# Fitting a nanobody to a BON domain protein

The nanobody covers a short helical stretch and its neighbouring loops on a BON domain protein from Posidoniimonas. All structures and binding effects here are computed, and none has been measured.

Target: MNGVANSVVPRPTPQTLVRLARTRIEHNDHFAGHLESVEVTYCEGSVVLSGRVPSFYLKSVLQTAVGPLPAGCRVENRVDVVCCGGLSSPSPSRD

Starting nanobody: QVQLVESGGGLVQAGGSLRLSCAASGATFSNFDMTWFRQAPGKEREFVAAVRKNRGSTTYLPSVKGRFTISRDNAKNTVYLQMSSLKPEDTAVYYCGGFYSSGYDWGGSREYWGQGTQVTVSS

Predicted complex (target, then binder):
């Protein structure tokens, strides 16, 4: 058996993609100590982000921290924004 | 009481440049992550750029990376968005945002937004 893999680049598994996404989130200072608030799963070719954050800013930072994944894997951001200091009214589209 | 006031928007030809400013008042600016979002008519609000309170590291929407630069001047409580190589797709109301967190617990987090400044890029 020839275990030589120098002519074949391993495709990332769903587990590898999820771990990569989680590692990138863990590297971001905003989420240190809050990793239980965010779930990373894999569904039908996409890495799915879910859970709860307190602001639209953090939802966007989460997406950006994960960034592009290998093999063209898509990232779907399904994180809920919950209780931004009790204020939902000062959204970017309103004063 | 935190207030954010954007300025510098306007009409510009494709390929042109604009510099947006956001003046913050009512809090210590150095404790805030500062951000720009934009919203075009009929579209969802879109993250553009952020600059963190610590070390000043920056993050960009991929479609603007290399064309837009966010920066902050803590002494002036001001954040800037330098936009170059503008495209009609960049047309939107641009909002300045500030995010405060007391550290390890999100219970004290606050998010503040300005009223926006219009950027229109004509072809």
């Amino acid at each position: 058996m020839n275990g030589v893999a120098n002519s074949v680049v391993p495709r990332p598994t769903p587990q590898t993609l999820v771990r990569l996404a989680r590692t990138r989130i863990e590297h971001n200072d905003h989420f240190a100590g809050h990793l239980e608030s965010v779930e990373v799963t894999y569904c039908e070719g996409s890495v799915v982000l879910s859970g709860r954050v307190p602001s639209f800013y953090l939802k966007s930072v989460l997406q950006t921290a994960v960034g592009p994944l290998p093999a063209g894997c898509r990232v779907e951001n399904r994180v809920d924004v919950v209780c931004c200091g009790g204020l939902s009214s000062p959204s970017p589209s309103r004063d | 009481q935190v207030q954010l006031v954007e300025s510098g928007g306007g009409l510009v030809q494709a390929g042109g440049s604009l510099r947006l400013s956001c003046a913050a008042s009512g809090a210590t600016f150095s404790n805030f992550d500062m951000t720009w979002f934009r919203q075009a008519p009929g579209k969802e609000r879109e993250f553009v750029a952020a600059v963190r309170k610590n070390r000043g590291s920056t993050t960009y929407l991929p479609s603007v990376k290399g064309r837009f630069t966010i920066s902050r001047d803590n002494a002036k409580n001001t954040v800037y968005l330098q936009m170059s190589s503008l495209k009609p797709e960049d047309t939107a109301v641009y909002y300045c945002g500030g995010f405060y967190s007391s550290g390890y617990d999100w219970g004290g987090s606050r998010e503040y937004w300005g009223q926006g400044t219009q950027v229109t890029v004509s072809s």

Numbering runs sequentially along each chain, without an antibody numbering scheme. The target's helical patch includes F56, Y57, L58, S60, V61 and T64, with H30, H34, P54, S55, G85 and P92 in the loops around it. Each candidate edits the working design, the best nanobody so far.

## 1. Positions 33 and 104

Are D to Y at position 33 and Y to F at position 104 likely to hurt the interaction?

Yes, predicted binding falls sharply, leaving no reliable pose. In CDR1, D33 hydrogen-bonds to target H30 and Y57, while Y104 in CDR3 only grazes target H34. A bulky ring may disrupt the aspartate's bonds, but the two edits cannot be separated.

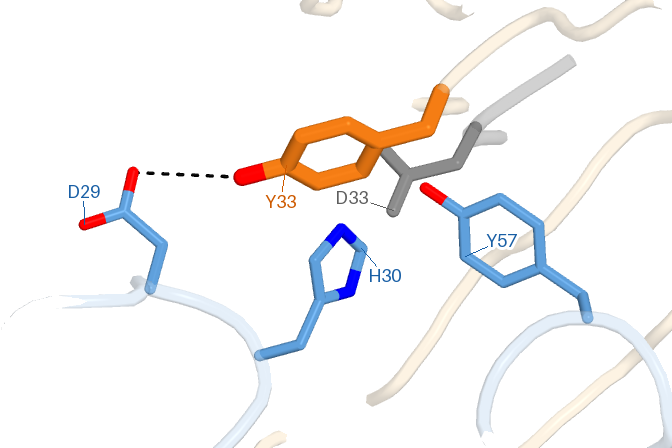
D to Y at position 33 near target D29, H30 and Y57, with the old side chain gray, the new one orange and target residues blue. Here and below, any dashes link polar atoms that lie close in one sampled model; the text goes by what most predictions agree on, which may be fewer bonds.

## 2. Position 111

Does E to I at position 111 improve binding, or is it a liability?

It is a severe predicted liability, with no dependable pose. E111 in CDR3 lies against target S55 and F56 and hydrogen-bonds to the backbone of F56 and Y57. A carboxylate suits exposed backbone NH groups at the start of a helix, and isoleucine cannot accept those bonds.

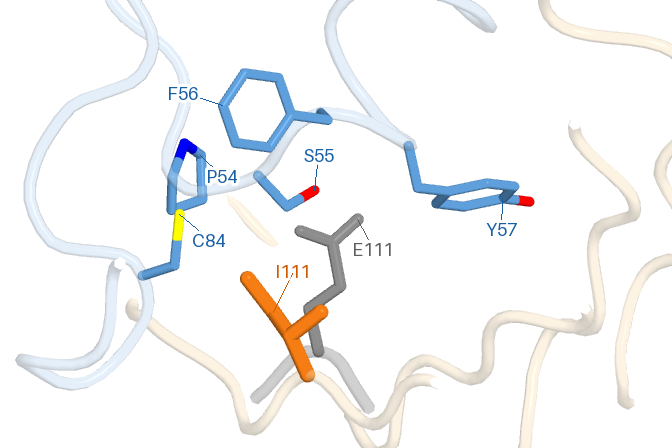
E to I at position 111, overlaid on the earlier pose beside target S55, F56 and Y57.

## 3. Position 59

Does T to Y at position 59 make a stronger or weaker binder?

Stronger, by prediction. In CDR2, threonine touches only target T64, whereas tyrosine also reaches V61, probably covering more of the helix's nonpolar surface. Framework W113 also gains contact with target F56. This candidate becomes the working design.

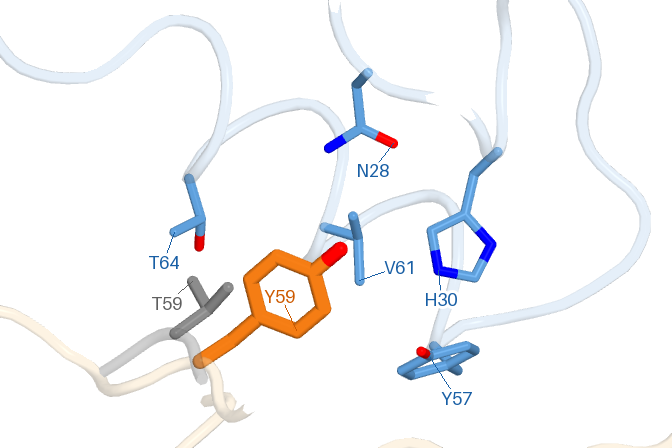
T to Y at position 59 near target Y57, V61 and T64.

## 4. Positions 33, 109 and 111

If I introduce D to S at position 33, S to K at position 109 and E to D at position 111, does binding go down?

Yes, it is predicted to drop steeply, and no convincing pose emerges. The original residues meet target Y57, P54 and the F56–Y57 backbone, respectively. Aspartate keeps the charge at 111 but may fall short of that backbone, though any of the three edits could be responsible.

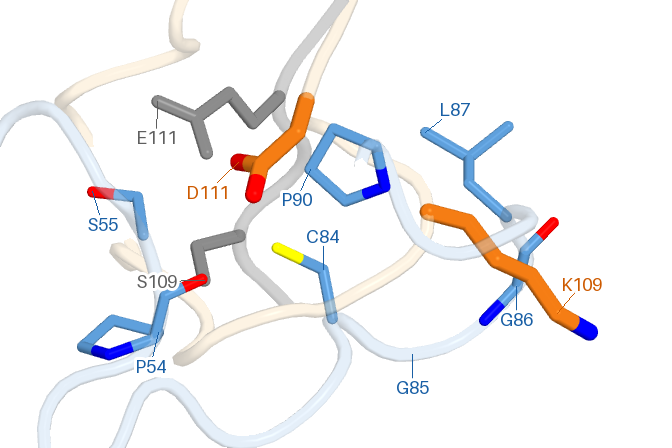
E to D at position 111 and S to K at position 109, overlaid on the earlier pose near target P54, S55 and G85.

## 5. Position 109

Is S to L at position 109 likely to hurt the interaction?

Yes, the modelled loss is large, and the pose becomes uncertain. The small S109 in CDR3 rests against target P54. Leucine is a reasonable chemical partner for proline, so its length may be the problem.

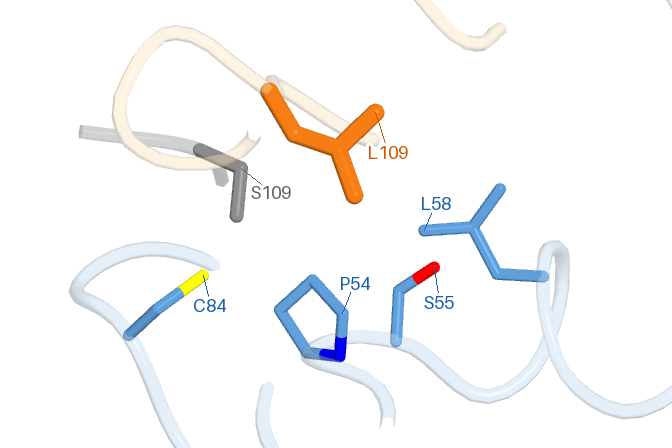
S to L at position 109 near target P54, S55 and L58.

## 6. Position 112

Is Y to M at position 112 an improvement or a liability?

A predicted liability. Y112 in CDR3 brushes target L87, while methionine makes no lasting contact. Binder D33 gains a hydrogen bond to target H30, but W113 leaves target F56. The ring at 112 may help position its neighbour.

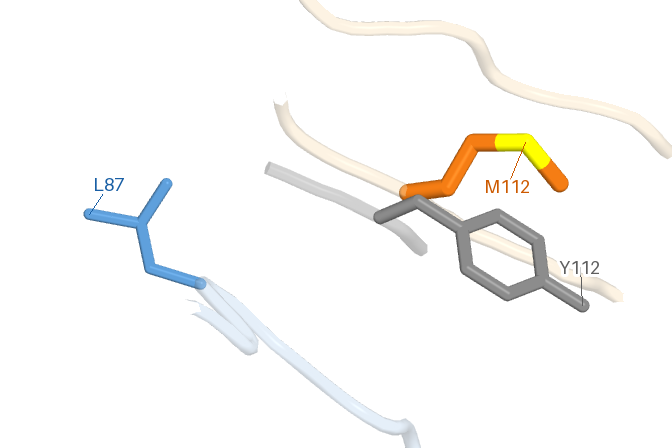
Y to M at position 112 near target L87.

## 7. Positions 99, 110 and 111

With F to L at position 99, R to K at position 110 and E to K at position 111, is the binder stronger or weaker?

Much weaker in the prediction, with no trustworthy pose. In CDR3, F99 contacts target P54, S55, Y57 and L58, and R110 skims target C84 and G85. Lysine at 111 puts a positive donor where the target backbone favors an acceptor, a plausible cause that this combination does not isolate.

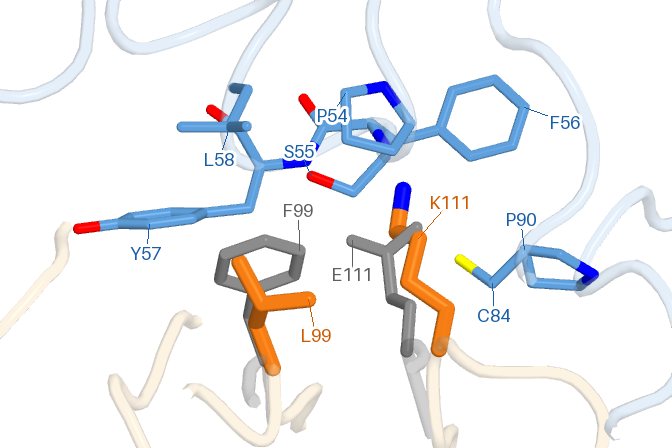
E to K at position 111 and F to L at position 99, overlaid on the earlier pose near target S55, F56, Y57 and L58.

## 8. Position 99

If I introduce F to E at position 99, does binding go down?

Yes, computed binding falls a long way, and the nanobody finds no clear placement. Phenylalanine sits among target P54, S55, Y57 and L58. Glutamate removes the ring and probably pays heavily for burying a charge on this largely nonpolar surface.

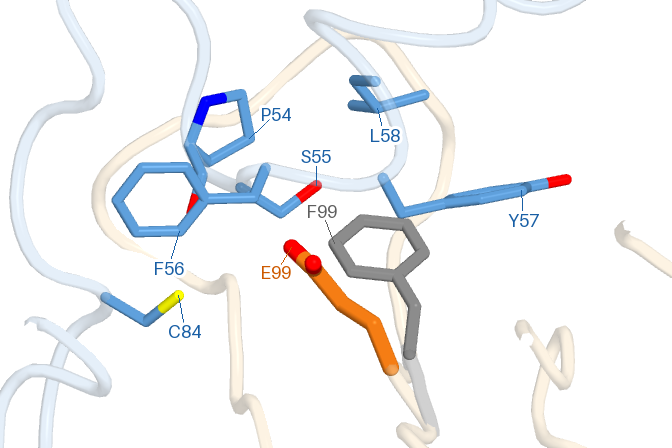
F to E at position 99, overlaid on the earlier pose near target P54, Y57 and L58.

## 9. Position 52

Is R to Y at position 52 likely to harm the interaction?

Yes, the predicted harm is severe, leaving no credible pose. R52 in CDR2 forms a salt bridge with target D29 and both touches and hydrogen-bonds to H30. Tyrosine lacks the charge and flexible reach that this loop appears to need.

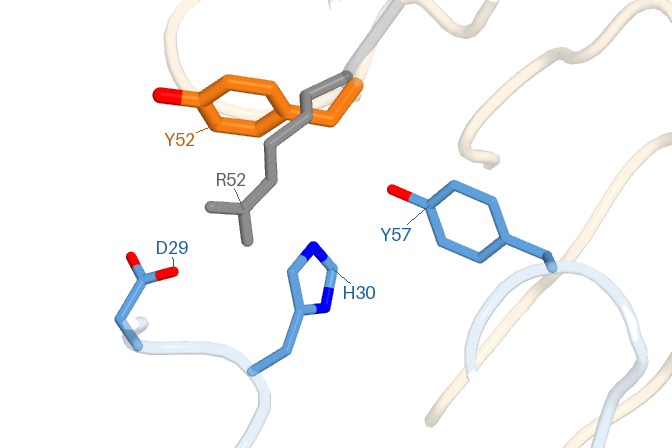
R to Y at position 52, overlaid on the earlier pose near target D29 and H30.

## 10. Positions 35 and 109

Do T to F at position 35 and S to V at position 109 improve binding, or are they a liability?

They improve predicted binding. Position 35 in CDR1 still meets target Y57, and 109 still meets P54, both now with more nonpolar surface. Compact valine may fit where leucine does not. Binder D33 and E111 gain hydrogen bonds to target H30 and S55, respectively. The credit cannot be divided here, and both edits join the working design.

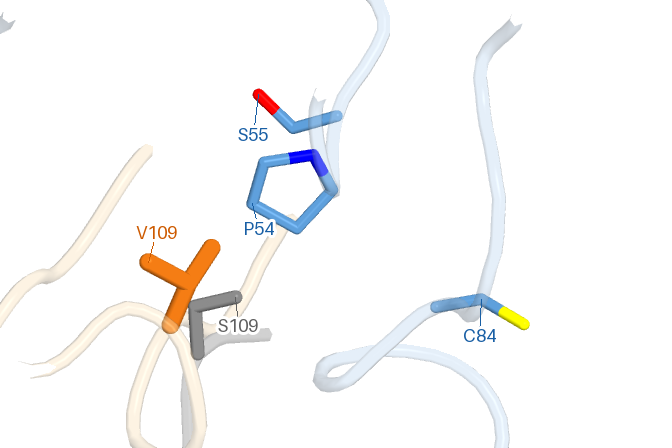
S to V at position 109 near target P54, S55 and C84.

## 11. Positions 31, 101 and 102

Do N to L at position 31, S to N at position 101 and S to P at position 102 make a stronger or weaker binder?

Stronger, according to the prediction. None of these CDR1 and CDR3 positions holds a steady target contact before or after, so contacts do not explain the gain. Proline might stiffen CDR3, but that is a guess. All three edits carry forward.

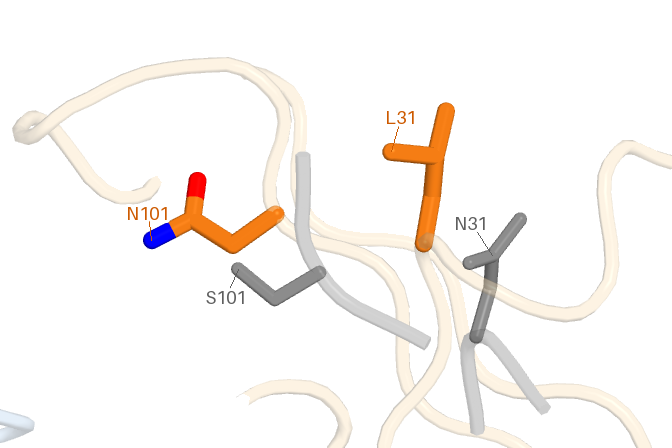
N to L at position 31 and S to N at position 101, with no target residue close enough to draw.

## 12. Position 112

If I introduce Y to F at position 112, does binding go down?

No, it is expected to hold roughly steady. Tyrosine now lies against target G86 and L87, and phenylalanine lets those contacts go. Given the methionine result, the ring seems to matter more than the hydroxyl or the contacts. Y112 stays.

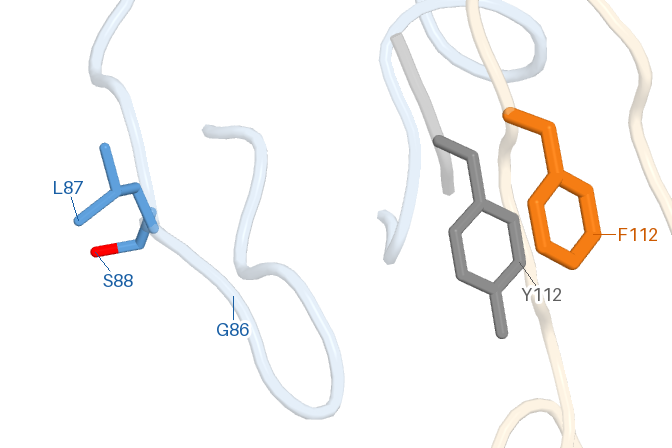
Y to F at position 112 near target G86, L87 and S88.

## 13. Positions 33 and 105

Are D to A at position 33 and D to Y at position 105 likely to hurt the interaction?

Yes, they likely do. Alanine still touches target Y57 but cannot hydrogen-bond to it or to H30. Position 105 in CDR3 grazes target H34 either way. Binder Y104 gains contact with target G33, but R52 loses H30 and W113 loses its backbone bond to target S88. The thinner polar network may explain the predicted decline, though neither edit is tested alone.

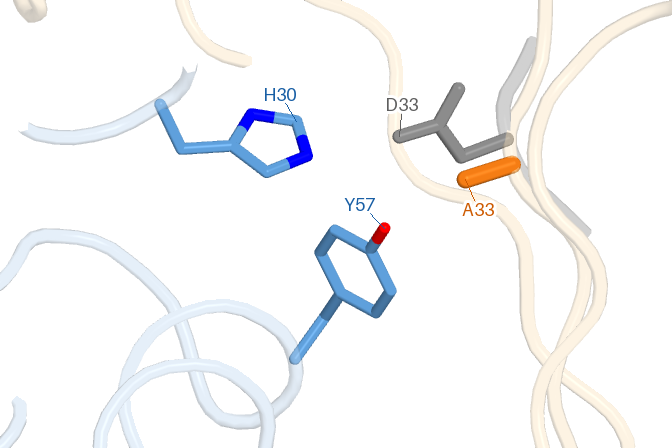
D to A at position 33 near target H30 and Y57.

## 14. Positions 50, 52 and 111

Are A to G at position 50, R to N at position 52 and E to Q at position 111 an improvement or a liability?

A liability, as modelled. Glycine in CDR2 loosens contact with target Y57, and asparagine gives up the D29 salt bridge and H30 hydrogen bond. Glutamine keeps bonds to target S55 and the Y57 backbone but loses those to F56 and G85. Binder F47 gains contact with Y57, while D33 and W113 lose bonds to Y57 and S88. No single edit can be blamed.

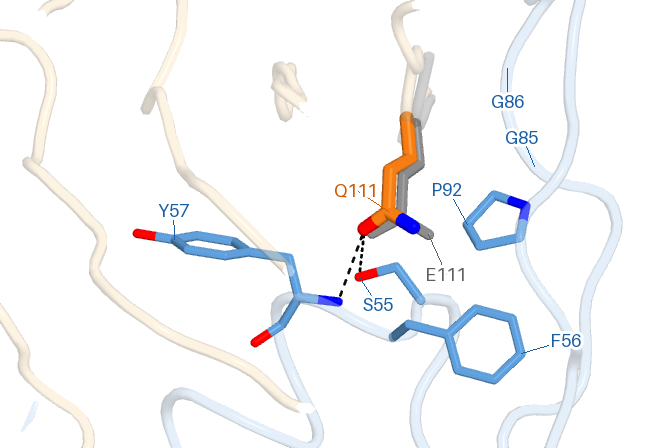
E to Q at position 111 near target S55, F56, Y57 and G85.

## 15. Position 59

Does Y to R at position 59 make a stronger or weaker binder?

Neither; it is predicted to be about on par. Arginine's long chain keeps contact with target V61 and T64, and it adds hydrogen bonds to S60 and T64. Binder W106 gains a bond to the target's H30 backbone, while A50 loses target Y57 and W113 loses S88. Reach seems more important here than aromaticity. Y59 stays.

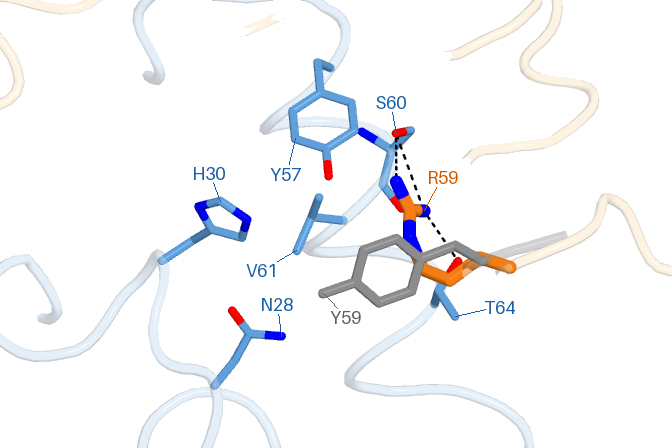
Y to R at position 59 near target S60, V61 and T64.

## 16. Position 99

If I introduce F to H at position 99, does binding go down?

No, computed binding is about unchanged. Histidine keeps target Y57 and L58, drops H30 and hydrogen-bonds to S55. Binder D33 loses its bonds to target H30 and Y57, and E111 its bond to S55. Unlike glutamate, histidine offers a flat, mostly uncharged ring, which may be enough. F99 stays.

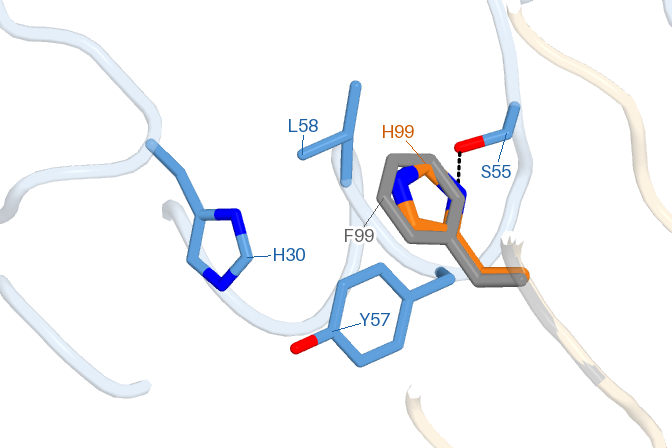
F to H at position 99 near target H30, S55, Y57 and L58.

## 17. Position 35

Is F to L at position 35 likely to hurt the interaction?

Yes, predicted binding weakens. Leucine still touches target Y57, but binder W113 loses its contact with target F56 and its backbone bond to S88. The larger aromatic side chain may seat the nanobody better against the helix.

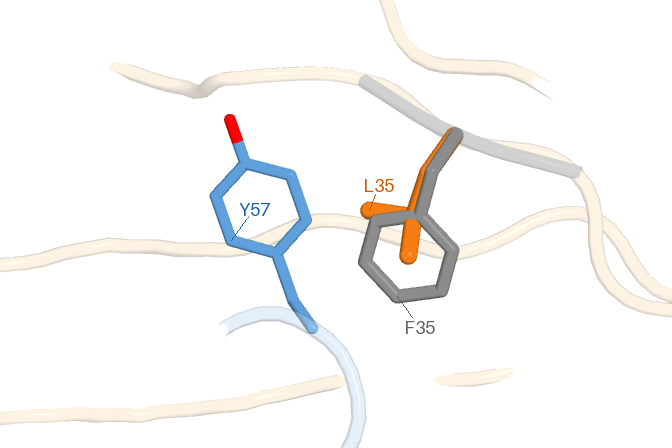
F to L at position 35 near target Y57.

## 18. Positions 35 and 59

Do F to T at position 35 and Y to T at position 59 improve binding, or are they a liability?

They are a major predicted liability. Both restore starting residues: T35 still touches target Y57, while T59 keeps T64 but loses V61. Binder W106 trades its bond to target H34 for one to the H30 backbone, E111 loses its bond to target S55, and Y112 leaves target G86. This fits the earlier signs that both positions favor large side chains.

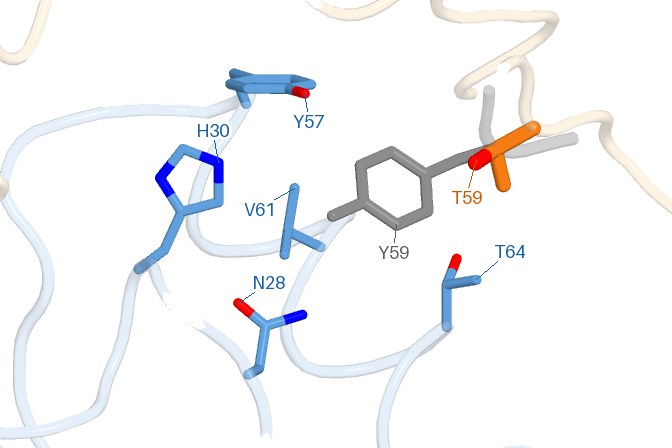
Y to T at position 59 near target Y57, V61 and T64.

## The resulting design

The best design is candidate 11, which differs from the start by L31, F35, Y59, N101, P102 and V109. Its predicted binding is far better than the starting nanobody's, and its interface is modelled with confidence.

Final nanobody: QVQLVESGGGLVQAGGSLRLSCAASGATFSLFDMFWFRQAPGKEREFVAAVRKNRGSTYYLPSVKGRFTISRDNAKNTVYLQMSSLKPEDTAVYYCGGFYNPGYDWGGVREYWGQGTQVTVSS

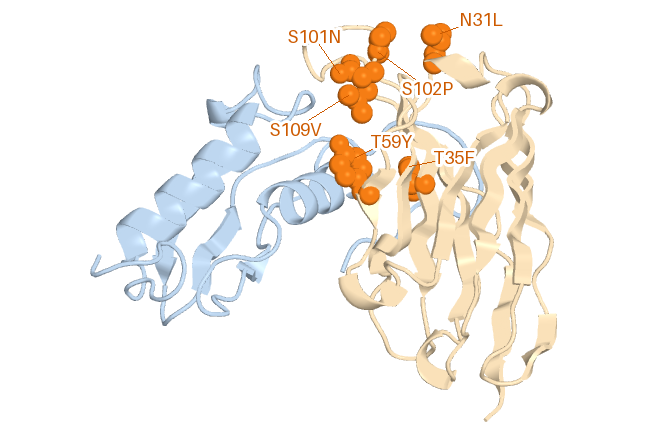
The final complex, with the target pale blue, the binder pale orange and side chains that differ from the start as orange spheres.

## What this target wants from a binder

The predictions favor surrounding target Y57 with the binder's D33, F35, A50 and F99. Phenylalanine does better than leucine at 35, and a ring suits 99, whether phenylalanine or histidine. Further along the helix, position 59 favors a side chain long enough to reach target V61, such as tyrosine or arginine.

The favored polar anchors are E111, against target S55 and the F56–Y57 backbone, and R52, against target D29 and H30. D33 also looks worth keeping, although it is only ever changed alongside other residues.

Position 109 appears to suit a compact side chain beside target P54, and 112 an aromatic ring. Binder W106 contacts target F31, H34, S37, V53, P54 and L58, but it is never edited, so its importance is inferred from the model alone, as is that of W113 against target F56.

The predictions argue against isoleucine at 111, glutamate at 99, tyrosine at 52, leucine at 109, methionine at 112, and returning both 35 and 59 to threonine.